Client: The target is endoribonuclease HigB: MIESFRNKALKRYWTKGDEKGLRADWRLRIKIILDAIEVAHSPEELDIIGFGFHALTGDKNGRYAITVSRNWRITFGWHNSDAIDLDLEDYHGK

The starting nanobody, numbered sequentially like the target, is: QVQLQESGGGLVQAGGSLRLSCAASGSVSNIFKMGWYRQAPGKQRELVAHSFLDFLVYYADSVKGRFTISRDNAKNTVYLQMNSLKPEDTAVYYCNAIELVGHYSLEEYWGQGTQVTVSS

This is the structural model for those sequences.
């Protein structure tokens, strides 16, 4: 289950149904990614074709990423059966 | 293009069972989410169950333990087995599918709906 957010636009969408903070061309994909994260029992279940799922390393160890666009990812941690600290991050320039 | 065809709706007495089917046809190369929604008269459409591929499944609390979603990848078909039906399950049931059509692009498809009526 999704437990917490770092990103306010994702939080407003998930808790209030308010999607206006999400780019219009990403809304469907973000909704699908969050739906999948909600029902997953472990991060490995999110290794779905087309998601670009991978574990992060270094100073982001213990976090995972799923592709939203060429340069943008939904990132999150995992604790027990819960996804935590969901964020929307720009990988551009890395 | 993907087209969705529901079947299996009908009239059933409370406590009875129905099995809904939804077959996807057309360019069905990469459907990764299929599910069922329902809409009762005077209510908003609600999610009943969905399946990501053939292993990640979700059920609404109102149907847990009574409904089972399953998928036949060879037939591009999703099923909803509905047991212990209640009058409150009366609704039009809609099939929904999400297809990955590019690197990051998604397409959403809806069926026309099939009526389920549960008499007391």

Consultant: Every structure and outcome here is a model's prediction, and none has been tested experimentally.

Client: Round 1 makes F52V in the nanobody's CDR2 and E108Q in CDR3. How does it rank against the start?

Consultant: Below it in predicted binding. Neither design settles reliably on HigB, so no contacts explain the difference. The start stays.

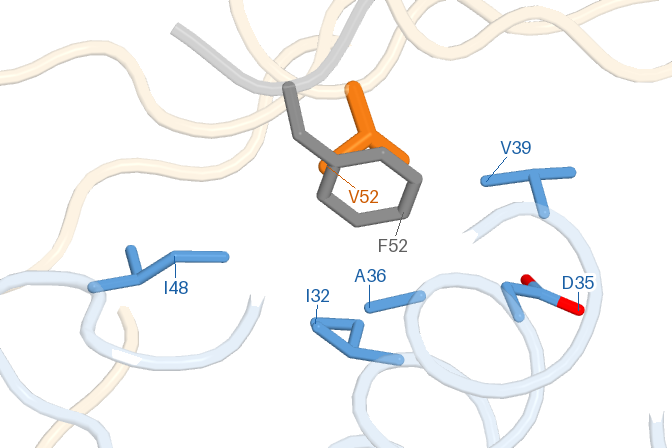
F52V near HigB's Asp35 and Ala36, with the old side chain gray, the new one orange and target residues blue. Only one of the repeated predictions is pictured each time, with dashes for its possible hydrogen bonds; a bond that most other predictions lack is treated as absent in the text.

Client: Does F32V, in CDR1, improve binding?

Consultant: Yes, the predicted gain is large, making this the best design so far. The nanobody now has a defined position, with Val32 just brushing HigB's Ile48 and Ile49. With contact that light, the benefit probably comes from removing an obstructing ring.

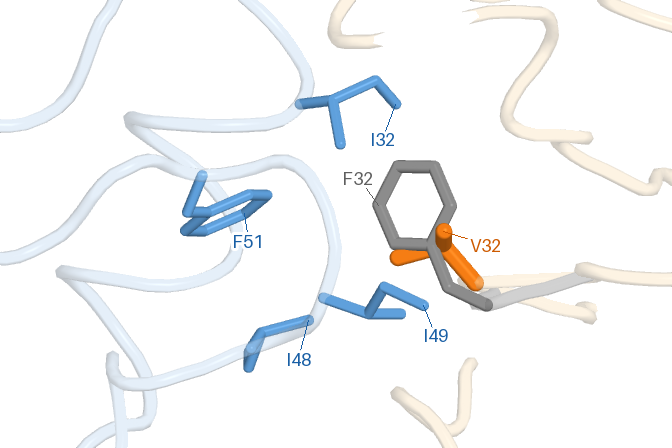
F32V near HigB's Ile32, Ile48 and Ile49.

Client: Next are E99Q and Y104F in CDR3. Glu99 has no lasting contact. Tyr104 lies against HigB's Thr67, Ser69 and Arg70, with hydrogen bonds to Arg29 and Arg70. Beneficial, detrimental or neutral?

Consultant: About neutral in the predictions, so neither is kept. Gln99 remains unengaged. Phe104 retains the packing and the backbone bond to Arg29, and now leans on that residue too. The lost bond to Arg70's backbone seems dispensable.

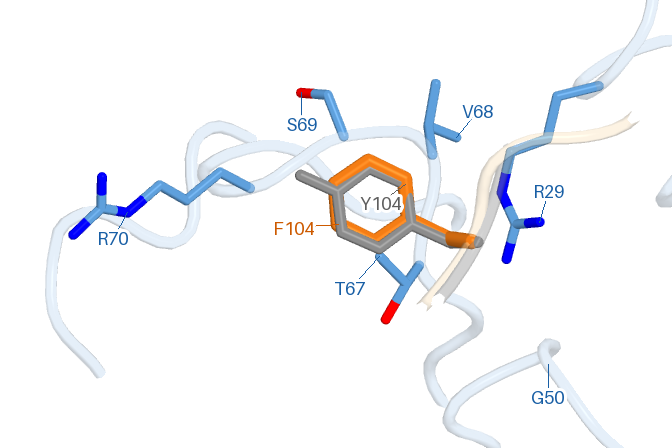
Y104F near HigB's Arg29, Thr67, Ser69 and Arg70.

Client: Should L100V with Y104V be avoided? Leu100, also in CDR3, rests on HigB's loop residues Ile49 and Gly50.

Consultant: Yes, predicted binding drops. Val100 keeps both partners and the binder's Val32 settles against HigB's Ile48, but Val104 retains only its backbone bond. Losing the ring's broad surface is the likely cost, though the mutations aren't separated.

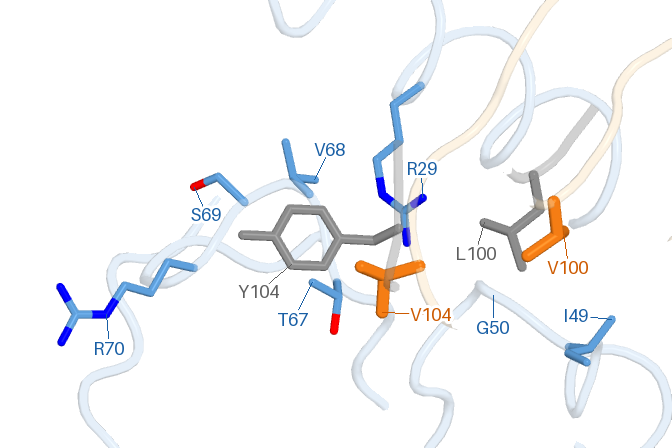
Y104V and L100V near HigB's Arg29, Ile49, Gly50 and Thr67.

Client: Lys33 in CDR1 forms a salt bridge with Asp35 on a HigB helix. What happens with K33L?

Consultant: Binding is predicted to weaken, so Lys33 stays. Leu33 reaches HigB's Ile32, but the bridge is gone and nearby contacts rearrange, with the binder's His50 and Phe52 leaving Asp35. Hydrophobic contact apparently cannot replace that charge pair.

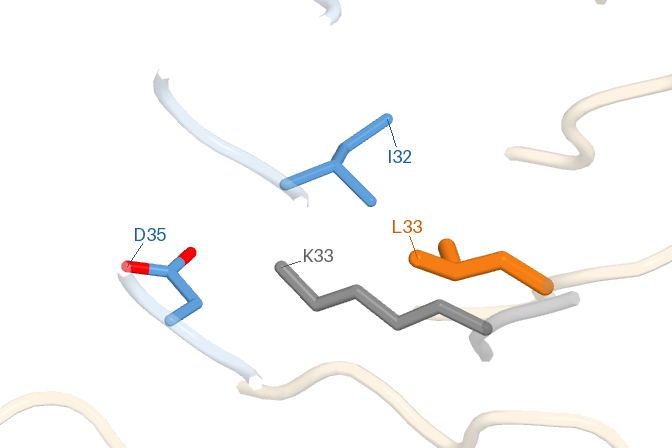
K33L near HigB's Ile32 and Asp35.

Client: Round 6 combines V57I, Y104F and L106Y. Val57 in CDR2 grazes HigB's Val39, and Leu106 in CDR3 meets its Leu28, Arg29 and Ile32. Where does this rank?

Consultant: Far below the best design so far, with no dependable predicted placement. Since Y104F was tolerated earlier, a polar hydroxyl at 106 is one suspect, but no contacts confirm it.

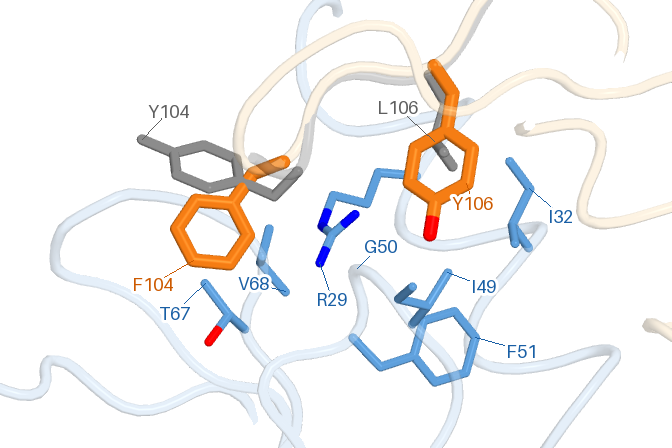
Y104F and L106Y near HigB's Arg29, Ile32 and Phe51.

Client: Do L56R and I98M improve binding? Leu56 in CDR2 touches HigB's Glu45, and Ile98 in CDR3 touches its Ile32.

Consultant: No, predicted binding is far worse, and the complex becomes uncertain. Arginine beside a glutamate sounds attractive, but nearby opposite charges don't guarantee a fit. Either mutation could be responsible.

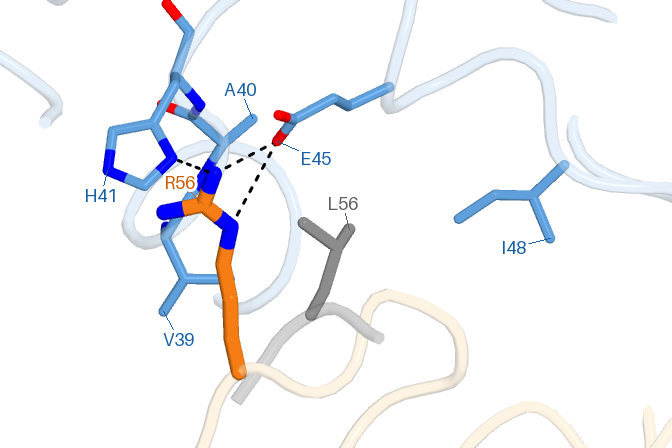
L56R near HigB's Val39, Ala40 and Glu45.

Client: Which label suits H50K with L100F? His50 in CDR2 sits against HigB's Asp35, and Leu100 against its Ile49 and Gly50.

Consultant: Strongly detrimental, as modelled. No convincing binding arrangement remains. The longer lysine or bulkier phenylalanine may crowd the interface, but that is conjecture.

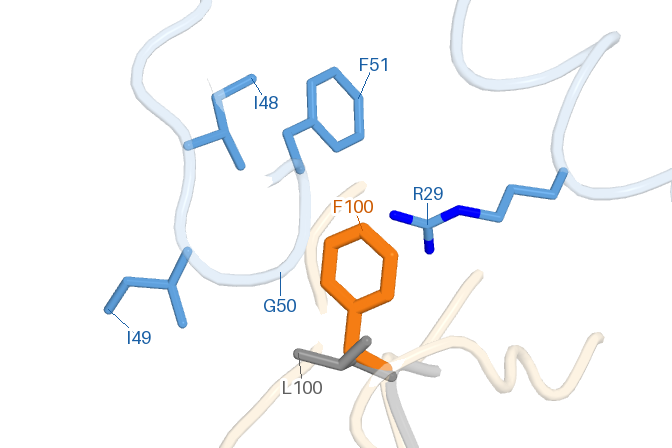
L100F near HigB's Ile49, Gly50 and Phe51.

Client: Should we avoid combining F52I, V57I and Y104F? Phe52 contacts HigB's Ile32, Asp35 and Ala36; the other two sit as before.

Consultant: No, predicted binding rises, and all three carry forward. Ile52 keeps Asp35 and Ala36, Ile57 still grazes Val39, and Phe104 rests on HigB's Arg29 and Thr67. The binder's Val32 and Lys33 now reach HigB's Ile32 as Leu106 leaves it, and Leu56 reaches Ala36. A smaller residue at 52 may let the helix sit closer, though no mutation is isolated.

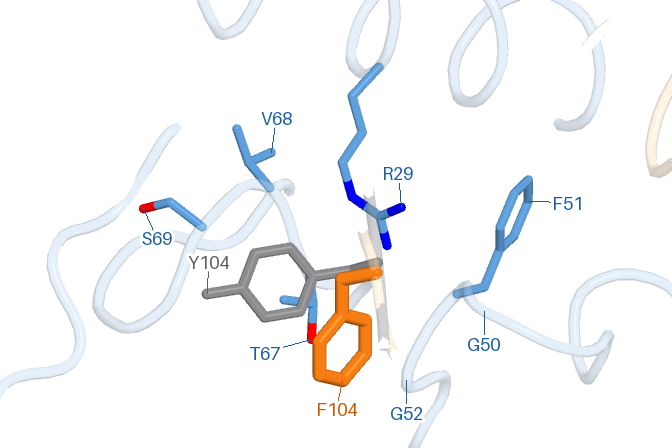
Y104F near HigB's Arg29, Thr67 and Ser69.

Client: What happens with F55H and L106F? Phe55 in CDR2 lies on HigB's Glu45, and Leu106 on its Leu28 and Arg29.

Consultant: Predicted binding improves, giving a new best design so far. His55 adds a hydrogen bond to Glu45's backbone, and Phe106 extends its packing to HigB's Ile32 and Phe51. The binder's Glu108 gains a salt bridge to HigB's Lys31, while Lys33 leaves Ile32. Both the polar bonds and a better-filled hydrophobic patch could contribute.

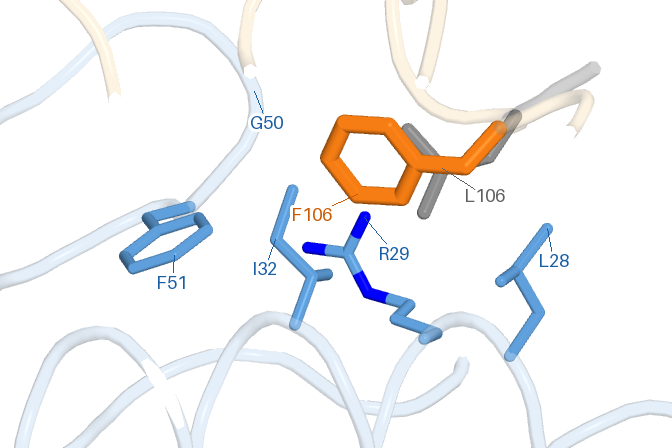
L106F near HigB's Leu28, Arg29, Ile32 and Phe51.

Client: Leu56 now nestles against HigB's Ala36, Val39 and Ala40. How does L56I rank?

Consultant: Far lower in predicted binding. Ile56 touches Val39 and Glu45 but neither alanine, and the binder's Val32 loses HigB's Ile32. The side chains are isomers, so shape probably matters: isoleucine branches nearer the backbone and seems to fit this helix poorly.

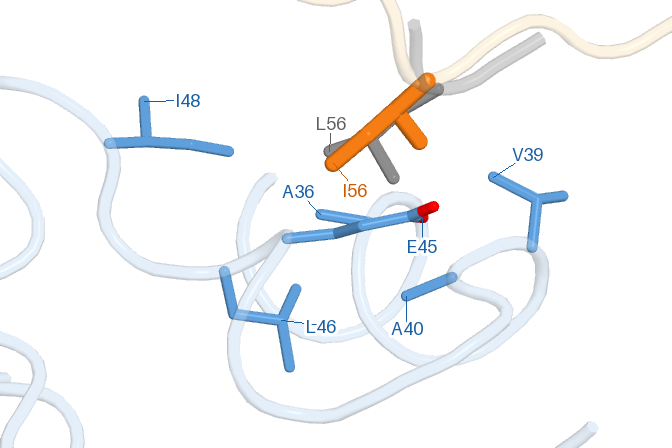
L56I near HigB's Ala36, Val39, Ala40 and Glu45.

Client: Do I52L and F106K improve binding? Ile52 holds HigB's Asp35 and Ala36, while Phe106 covers its Leu28, Arg29, Ile32 and Phe51.

Consultant: No, computed binding is much worse. The nanobody docks differently, with Leu52 on HigB's Ala36 and Val39, and Lys106 hydrogen-bonded to its Glu38 backbone. A positive charge probably suits the original greasy, arginine-bordered patch badly, although I52L may share the blame.

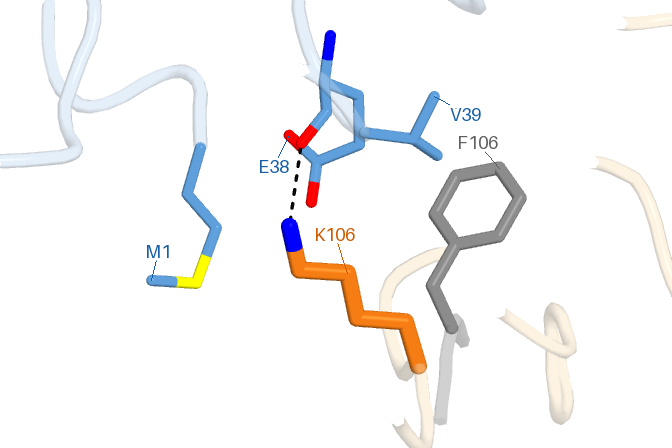
F106K near HigB's Met1, Glu38 and Val39, with the old binder overlaid on the new pose.

Client: How would you label N30T with E108D? Asn30 in CDR1 skims HigB's Ile49; Glu108 touches its Leu28 and pairs with Lys31.

Consultant: Roughly neutral by prediction, and not kept. Thr30 skims the same residue. The shorter Asp108 keeps Leu28 but loses the salt bridge, suggesting that this charge pair adds little.

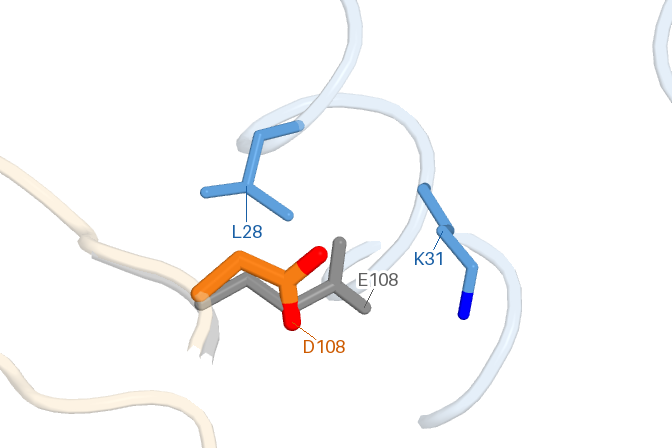
E108D near HigB's Leu28 and Lys31.

Client: Should I57F, L100I and F106Y together be avoided? Ile57 grazes HigB's Val39, Leu100 rests on its Ile49 loop, and Phe106 covers the hydrophobic patch.

Consultant: Yes, expected binding drops sharply, leaving no trustworthy contacts to inspect. Both variants with Tyr106 end this way, which casts suspicion on its hydroxyl, but each carries other mutations.

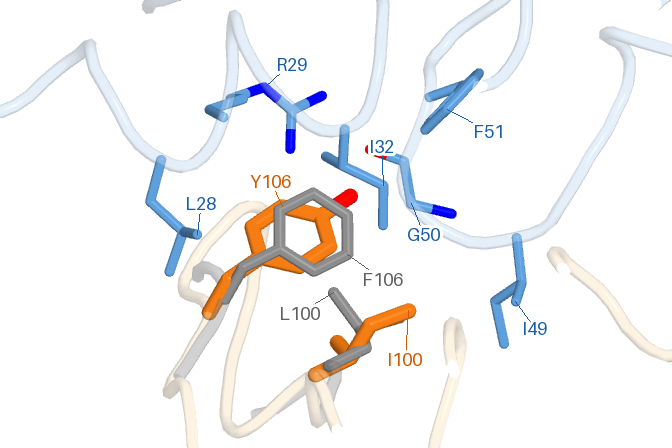
F106Y and L100I, overlaid on the earlier pose, near HigB's Leu28, Ile32, Ile49 and Phe51.

Client: What if we go with I52L and F104P? Ile52 sits on HigB's Asp35 and Ala36, and Phe104 spans its Arg29, Thr67 and Ser69.

Consultant: Predicted binding gets far weaker. Pro104 keeps only Arg29, and Leu52 trades Asp35 for HigB's Ile48. The binder's Val32 and His50 also lose their helix contacts. Proline seems too compact to reach the strand, though either change could loosen the fit.

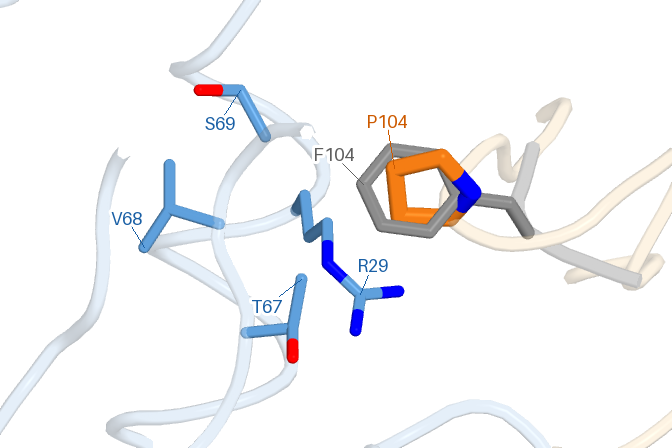
F104P near HigB's Arg29, Thr67 and Ser69.

Client: Where does Y58K with L100Q rank? Tyr58 in CDR2 leans on HigB's Val39, and Leu100 on its Ile49 and Gly50.

Consultant: Far below the best design so far, as predicted. Lys58 keeps Val39, but Gln100 hardly reaches Gly50. Among other shifts, Phe104 loses its backbone bond and Phe106 loses HigB's Phe51. Polar glutamine is probably a poor partner for that nonpolar loop.

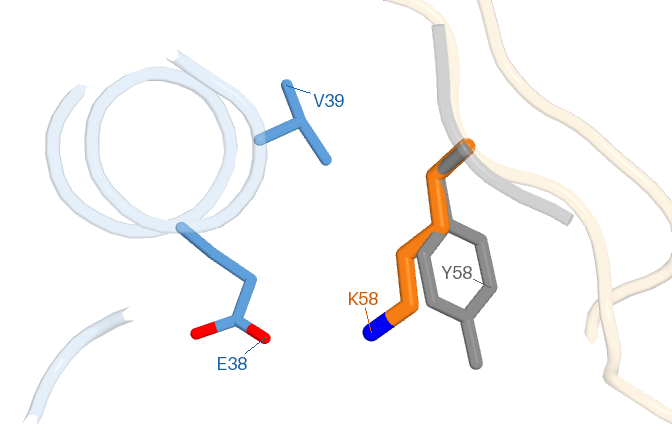
Y58K near HigB's Glu38 and Val39.

Client: Does L100Q paired with H103E improve binding? His103 in CDR3 only brushes HigB's Gly50.

Consultant: No, modelled binding is far worse. Gln100 has no stable partner, Glu103 merely grazes HigB's Arg29, and His55 lets go of its Glu45. Two poor results sharing L100Q point to Leu100's importance without isolating it.

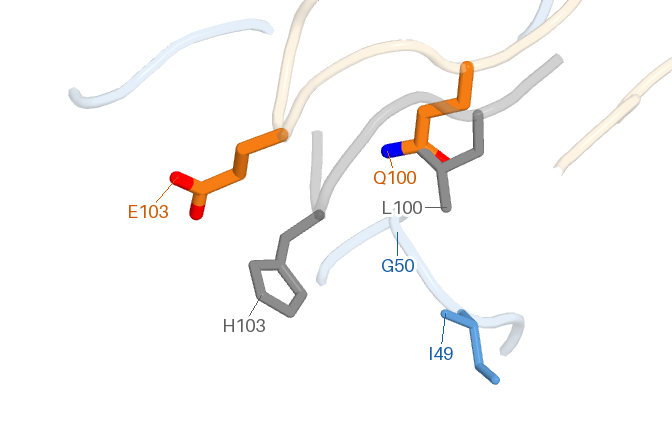
L100Q and H103E near HigB's Ile49 and Gly50.

Client: Are L56Y and E108W together beneficial, detrimental or neutral? Leu56 meets HigB's Ala36, Val39 and Ala40, and Glu108 its Leu28 and Lys31.

Consultant: Heavily detrimental in the predictions, with no clear docking. Either large ring might be too bulky, but contacts can't settle which.

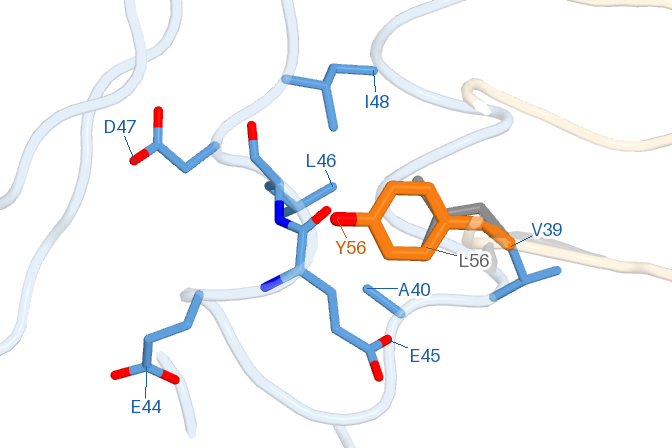
L56Y, overlaid on the earlier pose, near HigB's Val39, Ala40 and Glu45.

Client: Should we avoid I52M with L56I and F104N? Ile52 and Leu56 share HigB's Ala36, while Phe104 reaches its Thr67 and Ser69.

Consultant: Yes, predicted binding falls steeply. Met52 keeps only Ala36, Ile56 again misses both alanines, and Asn104 retains just its backbone bond. L56I was very costly alone and may account for much of this.

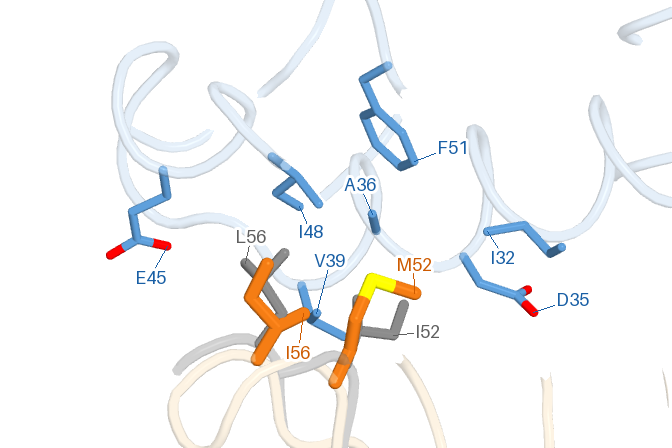
L56I and I52M near HigB's Asp35, Ala36, Val39 and Ile48.

Client: Which design is best overall?

Consultant: The one from round 10, carrying F32V, F52I, F55H, V57I, Y104F and L106F. Its interface is confidently modelled, and it is predicted to bind far better than the start.

Its sequence is: QVQLQESGGGLVQAGGSLRLSCAASGSVSNIVKMGWYRQAPGKQRELVAHSILDHLIYYADSVKGRFTISRDNAKNTVYLQMNSLKPEDTAVYYCNAIELVGHFSFEEYWGQGTQVTVSS

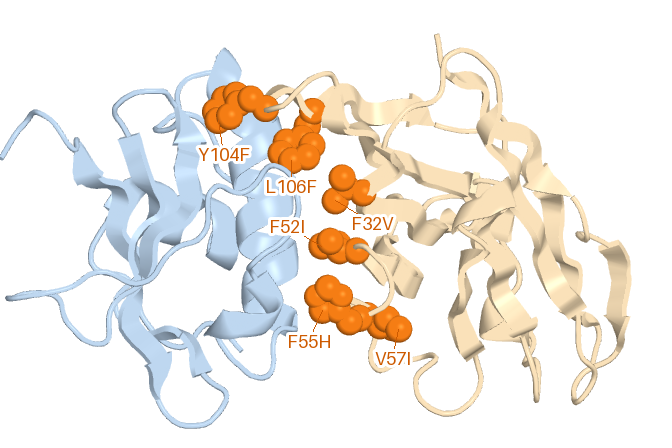
The final complex, with HigB pale blue, the nanobody pale orange and side chains that differ from the start as orange spheres.

Client: So what does HigB want from a binder?

Consultant: The predictions favor closely fitted hydrophobic side chains around a charge pair. Single mutations give the firmest evidence: a small valine at binder position 32, Lys33 opposite HigB's Asp35, and Leu56 against its Ala36, Val39 and Ala40.

Combined mutations suggest the rest. Ile52 suits the same helix, His55 offers a hydrogen bond to HigB's Glu45, and Leu100 covers its Ile49 and Gly50. An aromatic ring at 104 reaches the target's Thr67 and Ser69, and Phe106 fills the patch formed by its Leu28, Arg29, Ile32 and Phe51. Binder positions 30, 99 and 108 appear to tolerate the conservative changes N30T, E99Q and E108D.

The predictions disfavor phenylalanine at 32, losing the charge at 33, and even isoleucine at 56. Less certainly, they argue against glutamine at 100, removing the ring at 104, and a hydroxyl or positive charge at 106.